Mutational analysis of a minibinder against acylphosphatase

The target is acylphosphatase, with the sequence: MKSCVHVIITGRVQGVWFRASTKQKAKQLKLDGWVRNNPDGNVEAVFEGDESLIKEMLKWCHSGPPLAKVTNVEVNYEEPSNGFDGFFIK

The starting design is a minibinder of 71 residues: MKFLDWLNEKVKKFKDEKKAQKFGVKEMKKLMKKYGVKYSKSFEPGPDDDGVDRMVIYLEKNYPDVAEKLL

All structures and changes in binding described here are computed predictions, not laboratory measurements.

The first mutant carries E17->V in helix 2 of the binder, where the glutamate forms a salt bridge with target R12. Its predicted interface is likely better than that of the reference, meaning the best design so far, here the starting one. V17 only grazes R12, which suggests that the salt bridge is dispensable, although the contacts do not explain the gain. This mutant becomes the reference.

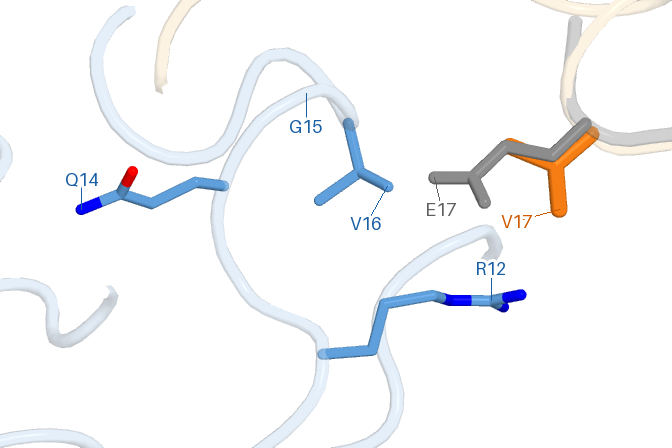
E17->V near target R12, Q14, G15 and V16, with the old side chain in gray, the new one in orange and the target's residues in blue. These views use one predicted model apiece and draw its polar contacts as dashes; some don't hold up in repeat predictions, and the text doesn't count them.

The second mutant combines D5->I, E60->R and E68->N. In the binder, D5 in helix 1 hydrogen-bonds to target Q24, while E60 in helix 3 and E68 in helix 4 form salt bridges with target K23 and K27, respectively. Relative to the reference, it is predicted to bind far worse, and it is discarded. No reliable bound structure emerges. Removing acidic partners from two lysines and placing a positive charge by one is plausibly costly, but the three effects cannot be separated.

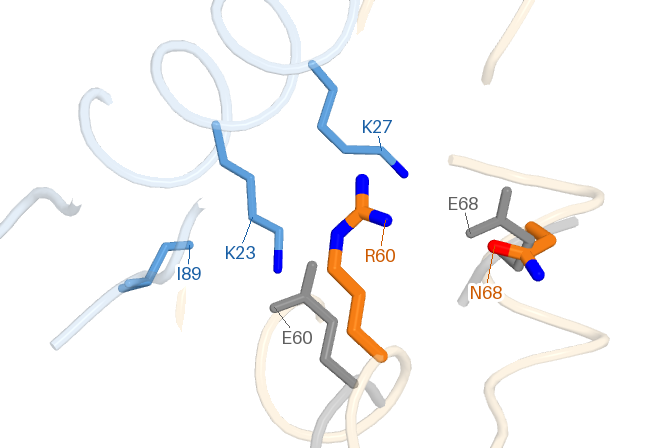
E60->R and E68->N with target K23, K27 and I89.

Next come G24->A in helix 2 and D49->P in the loop before helix 3. Binder G24 scarcely reaches target W17, and D49 only brushes target G15 and R19. Applied to the reference, the pair is predicted to favor binding, and both mutations are kept. A24 now packs against W17, whereas P49 makes no lasting target contact. The added methyl group may fill a gap beside the indole ring, and proline may stiffen the loop; either could account for the gain.

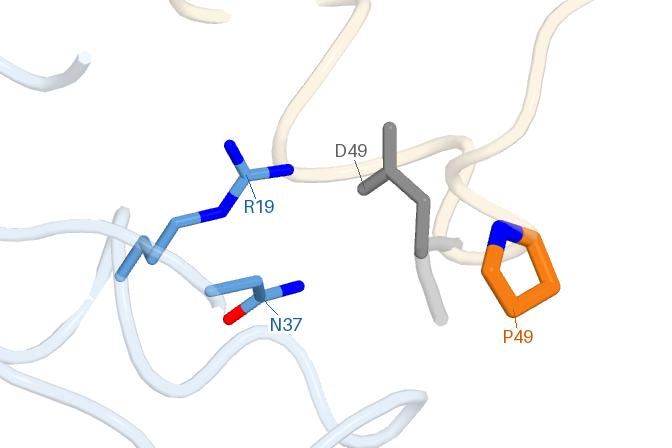
D49->P with target R19 and N37.

M28->F alters a helix 2 residue of the binder that has no persistent contact with the target. The computed interface is likely about equal to that of the reference, which stays unchanged. F28 does not engage the target either, so the position appears to accept both hydrophobic side chains.

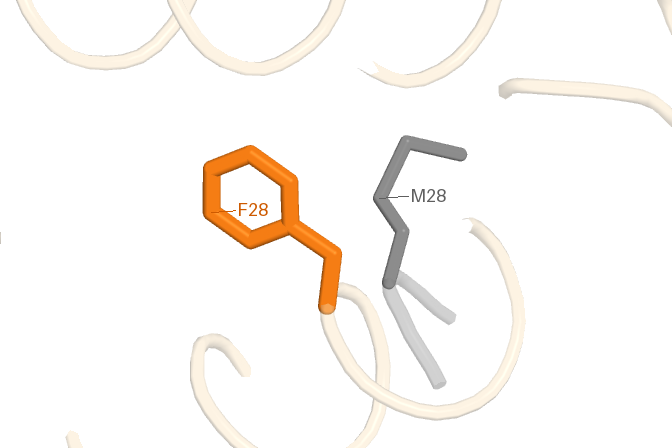
M28->F, with no target residue close enough to be drawn.

The fifth mutant joins M28->F to Q21->R and Y58->F. Binder Q21, in helix 2, hydrogen-bonds to the backbone of target G15, while M28 and the helix 3 residue Y58 lie outside the interface. Relative to the reference, this combination is expected to bind about the same, and it is not adopted. R21 keeps the hydrogen bond and also packs against G15, and neither phenylalanine settles on the target. The added packing brings no evident benefit in this combination.

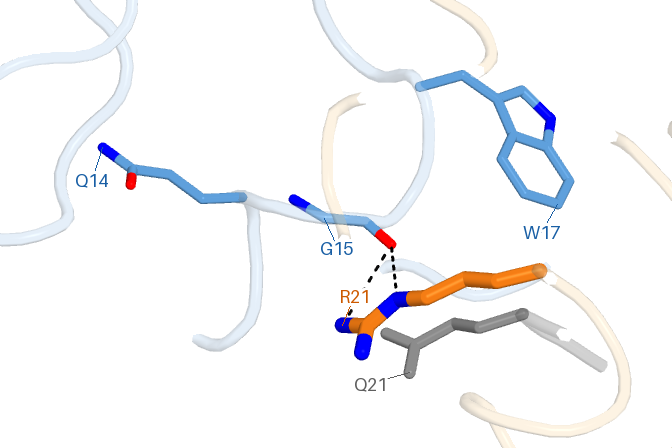
Q21->R with target Q14, G15 and W17.

Q21->R then appears with P47->Q in the loop and R54->K in helix 3. Of the three original binder residues, only Q21 holds on to the target, through the G15 backbone. Together these mutations favor binding in the prediction, and all three enter the reference. R21 again bonds to G15 and lies against it, while Q47 and K54 form no stable contacts. Since R21 behaves the same way in the preceding neutral mutant, its contacts alone do not explain the improvement, and the accompanying mutations may act indirectly.

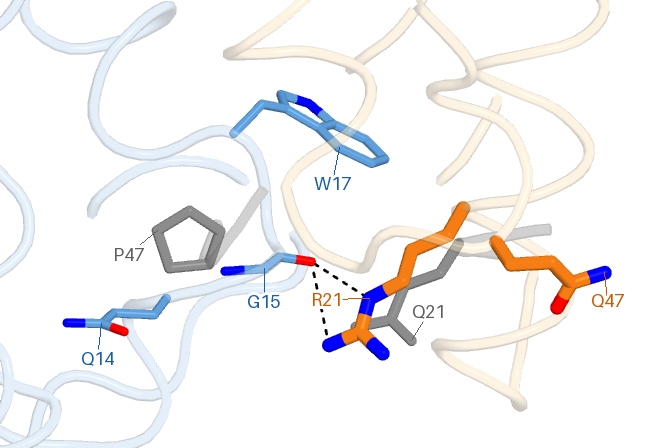
Q21->R and P47->Q with target Q14, G15 and W17.

The seventh mutant carries L4->A, N8->A and E68->Q. In binder helix 1, L4 rests on target A20 and Q24, and N8 hydrogen-bonds to target W17 while touching P66; binder E68 pairs with target K27. The predicted interface is likely far worse than that of the reference, and the mutations are dropped. The binder can no longer be placed with confidence. Alanine offers neither the bulk of leucine nor the amide of asparagine, and glutamine has no charge, so several losses may add up.

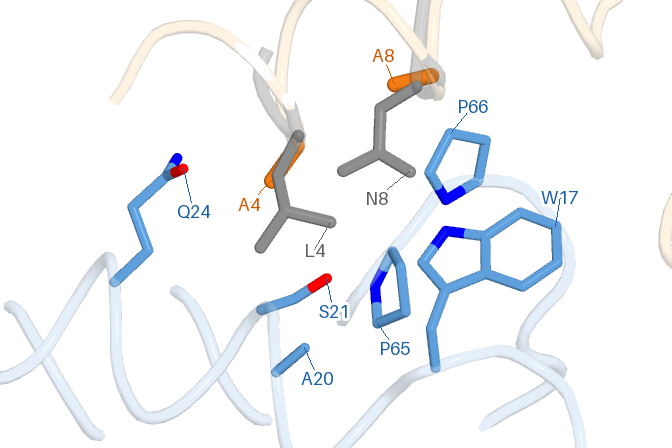
L4->A and N8->A with target W17, A20, S21, Q24, P65 and P66.

D5->E and D53->S change two binder aspartates. D5 hydrogen-bonds to target Q24. D53, in helix 3, packs against target W17 and R19, forms a salt bridge with R19 and bonds to the backbone of target A20. Relative to the reference, the mutant is modelled as binding far worse, and it is set aside. E5 bonds to target Q28 instead. S53 keeps the backbone bond and the R19 packing but loses the salt bridge and the W17 contact. Binder D50 also gives up a bond to target G15, and binder V56 leaves target A20. The missing charge at position 53 may loosen this whole region, although E5 could share the responsibility.

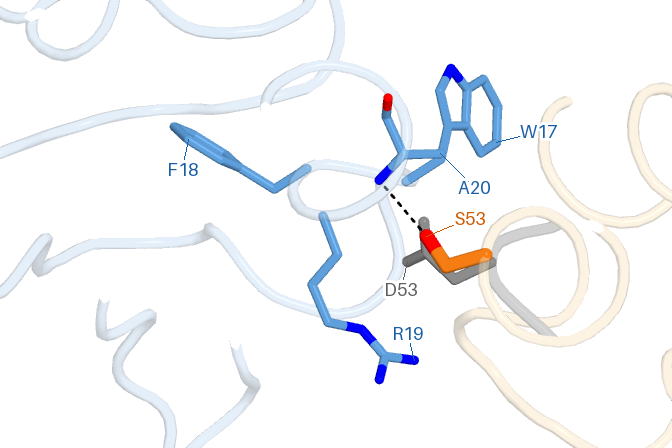
D53->S with target W17, F18, R19 and A20.

G51->A adds a methyl group near the start of binder helix 3, where the glycine has no regular target contact. Applied to the reference, it is predicted to be binding-neutral, and it is not retained. A51 also stays out of the interface, presumably leaving the methyl group little to contribute.

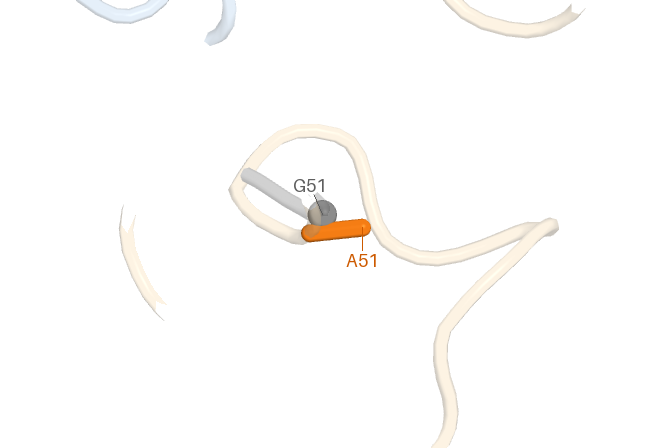
G51->A, with no target residue near enough to be shown.

The tenth mutant combines P49->D, D50->S and D53->E. Binder P49 brushes target G15, D50 hydrogen-bonds to the G15 backbone and to target N37, and D53 engages target W17, R19 and A20. The computed interface is likely worse than that of the reference, which stands. D49 gains a salt bridge with R19, and E53 keeps its own while extending to target I89. The backbone of binder D48 picks up N37, but S50 merely packs against G15 and W17, without either hydrogen bond. Farther along helix 3, V56 and E60 lose their packing on target A20 and K23. The longer glutamate may displace the helix, so that new local contacts come at the expense of others.

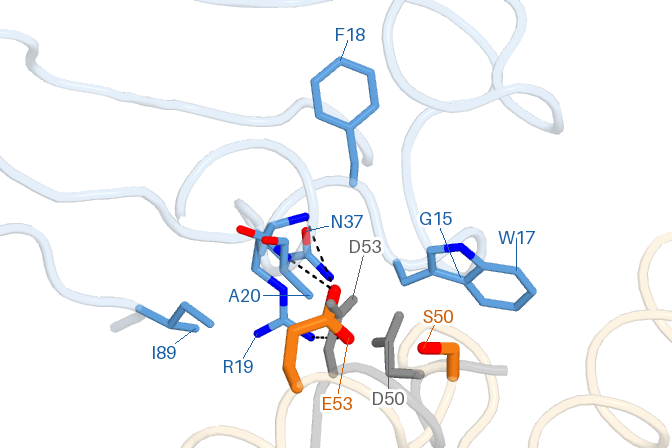
D53->E and D50->S with target G15, W17, F18, R19, A20, N37 and I89.

L7->F, A24->M and E68->I follow. Binder L7 and A24 pack against target W17 from helices 1 and 2, and E68 forms its salt bridge with target K27. Relative to the reference, this mutant is expected to bind far worse, and it is rejected. M24 still touches W17, but F7 and I68 have no sustained target contact, and binder V11 and A20 both come away from target L67. Two larger side chains may crowd the space around W17 and shift both helices, with the lost salt bridge a possible further cost.

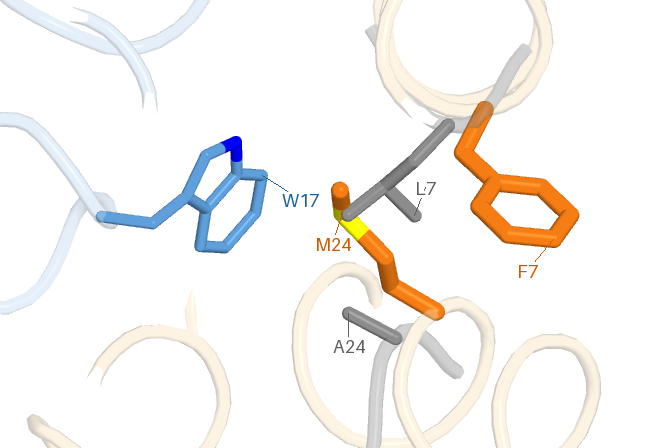
A24->M and L7->F with target W17.

The twelfth mutant carries L4->F, N8->M and D50->T. Binder L4 lies against target A20 and Q24, binder N8 bonds to target W17 and touches P66, and binder D50 bonds to target G15 and N37. In the prediction, these mutations strongly disfavor binding, and none is kept. F4 packs against target A20 and S21, M8 touches W17 without a hydrogen bond, and T50 only skims target R19. Binder R21 gains contact with W17, but L7 and D53 lose it, and binder A20 leaves target L67. Hydrogen bonds are directional, so exchanging them for less specific packing may let the binder slip around the tryptophan.

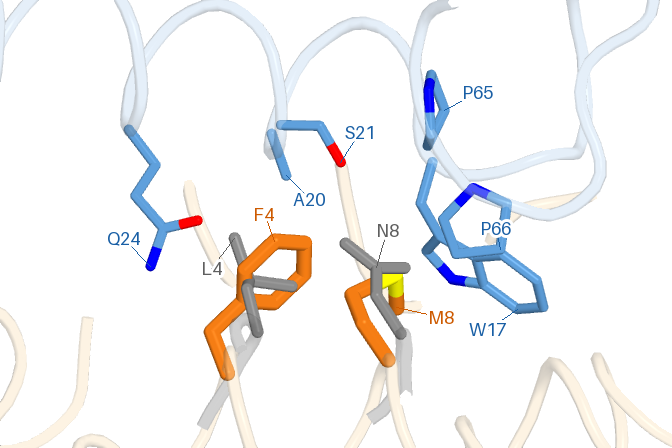
L4->F and N8->M with target W17, A20, S21, Q24, P65 and P66.

M28->F returns alongside P45->T and G46->L in the binder's loop. None of the original residues is in steady contact with the target. The predicted interface is likely better than that of the reference, and all three mutations are carried forward. The new residues also lie outside the interface, so contacts offer no explanation. Because M28->F alone is neutral in an earlier reference, a change in loop conformation, perhaps acting with F28, is a reasonable guess.

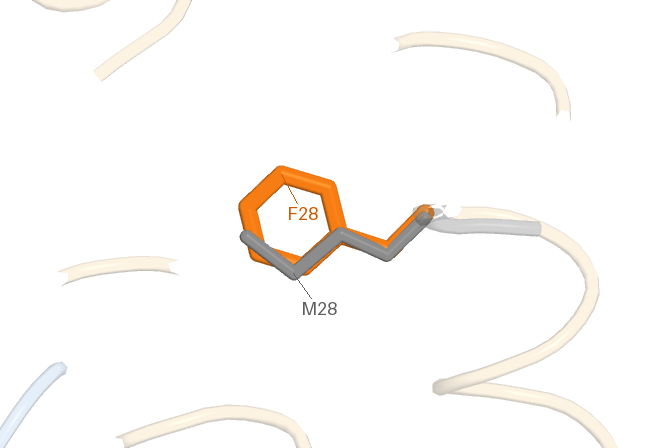
M28->F, with no target residue within drawing distance.

D50->N replaces a binder loop residue that, in the new reference, forms a salt bridge with target R19 and a hydrogen bond to target N37. Relative to that reference, the mutant is predicted to bind about the same, and D50 stays. N50 keeps the N37 bond and exchanges the salt bridge for a bond to the backbone of target G15. Hydrogen bonding therefore seems to matter more here than charge.

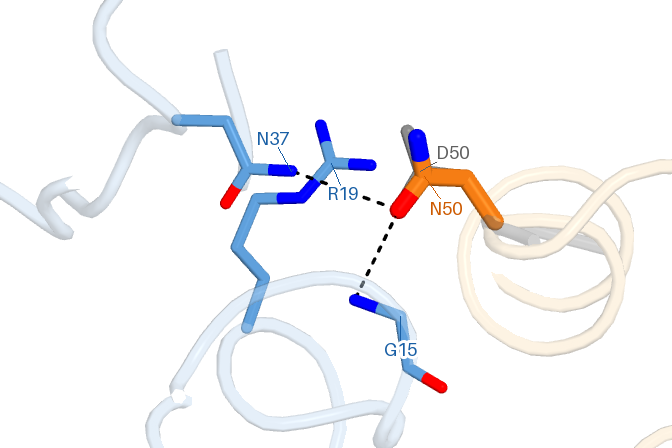
D50->N with target G15, R19 and N37.

L7->D and I57->V change binder residues that pack against target W17 and I89, respectively. Applied to the reference, the pair is computed to disfavor binding heavily, and it is discarded. The bound arrangement is too uncertain to assign contacts. Burying a carboxylate against a tryptophan face is generally costly, which makes D7 a plausible cause, but the shorter V57 in helix 3 may also contribute.

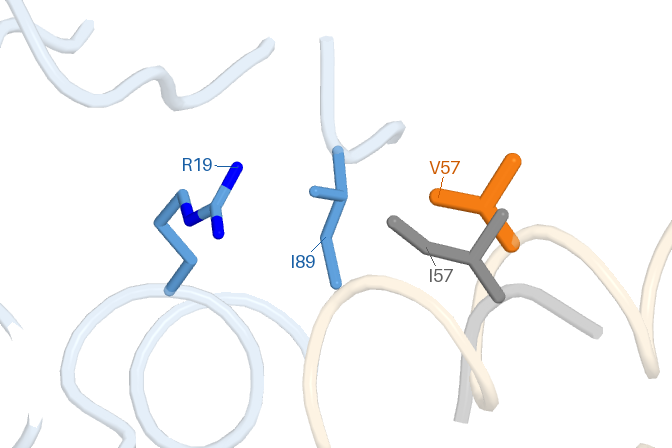
I57->V with target R19 and I89.

Another mutant combines V52->I, I57->L and L71->Q. In binder helix 3, V52 rests on target W17 and I57 on target I89, while the C-terminal L71 lightly touches target Q24. The modelled interface is likely far worse than that of the reference, which is retained. I52 and L57 keep the same partners, and Q71 gains a hydrogen bond to target K27, so the contacts do not account for the decline. Helix 3 may depend on exact side-chain shapes, or L71 may support the binder's own fold.

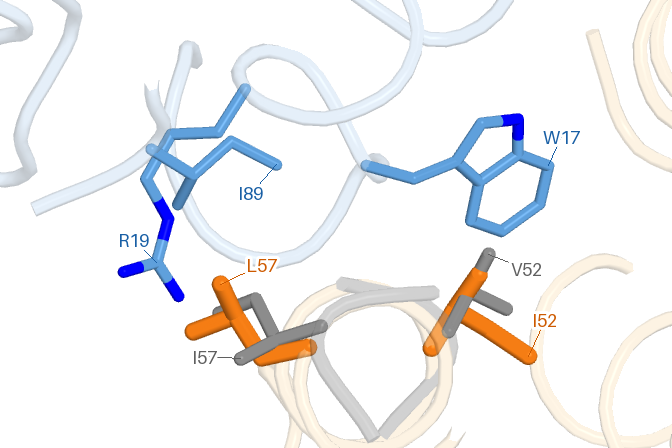
I57->L and V52->I with target W17, R19 and I89.

D5->I is now made alone, replacing the binder aspartate that hydrogen-bonds to target Q24. Relative to the reference, it is predicted to bind worse, and it is not adopted. I5 packs against Q24, and binder N8 gains a hydrogen bond to target S21, but these apparently do not make up for the original bond. The decline is smaller than in the second mutant, which hints that E60->R and E68->N add to the loss there, although the references differ.

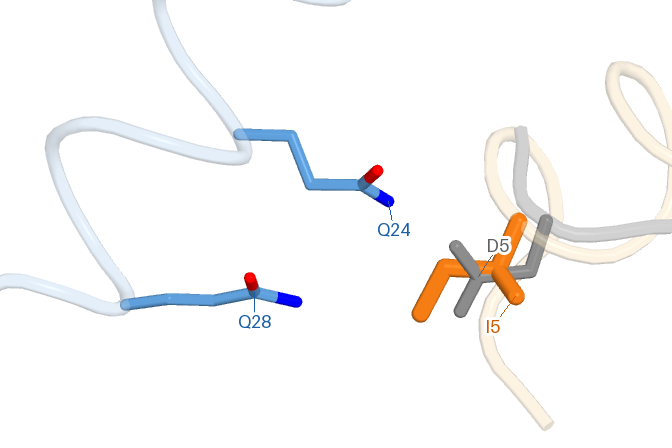
D5->I with target Q24 and Q28.

The best design overall is thus the thirteenth mutant, which carries E17->V, Q21->R, G24->A, M28->F, P45->T, G46->L, P47->Q, D49->P and R54->K. Its interface is modelled with confidence, and it is predicted to bind far better than the starting design.

Its sequence is: MKFLDWLNEKVKKFKDVKKARKFAVKEFKKLMKKYGVKYSKSFETLQDPDGVDKMVIYLEKNYPDVAEKLL

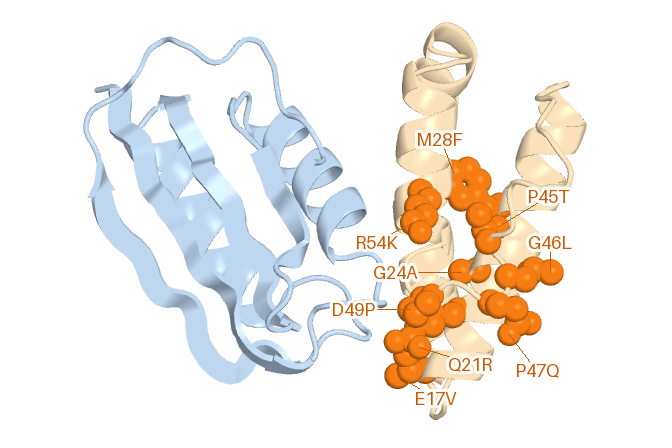
The whole final complex, with the target in pale blue, the binder in pale orange and the side chains that differ from the start as orange spheres.

The predictions favor a binder that surrounds target W17 with small or medium aliphatic side chains, here L7, V11, A24 and V52, and offers it a hydrogen bond from N8. Packing extends outward from this center: binder L4 and V56 meet target A20, binder V11 and A20 meet target L67, binder K12 meets target P66, and binder I57 meets target I89.

Among polar residues, they favor a short acid at binder position 53 for target R19 and the A20 backbone, aspartate or asparagine at 50 for target N37, and aspartate at 5 for target Q24. Binder R21 bonds to the backbone of target G15, and binder E60 complements target K23. Of these preferences, only those at positions 5 and 50 rest on single mutations. Designs fare worse in the predictions when they enlarge or charge the hydrophobic residues around W17, strip helix 1 of its packing and hydrogen bonds, or remove the acids facing target K23 and K27 or the one at position 53. The predicted gains come from leaving that core intact while changing its edges and the loop before helix 3.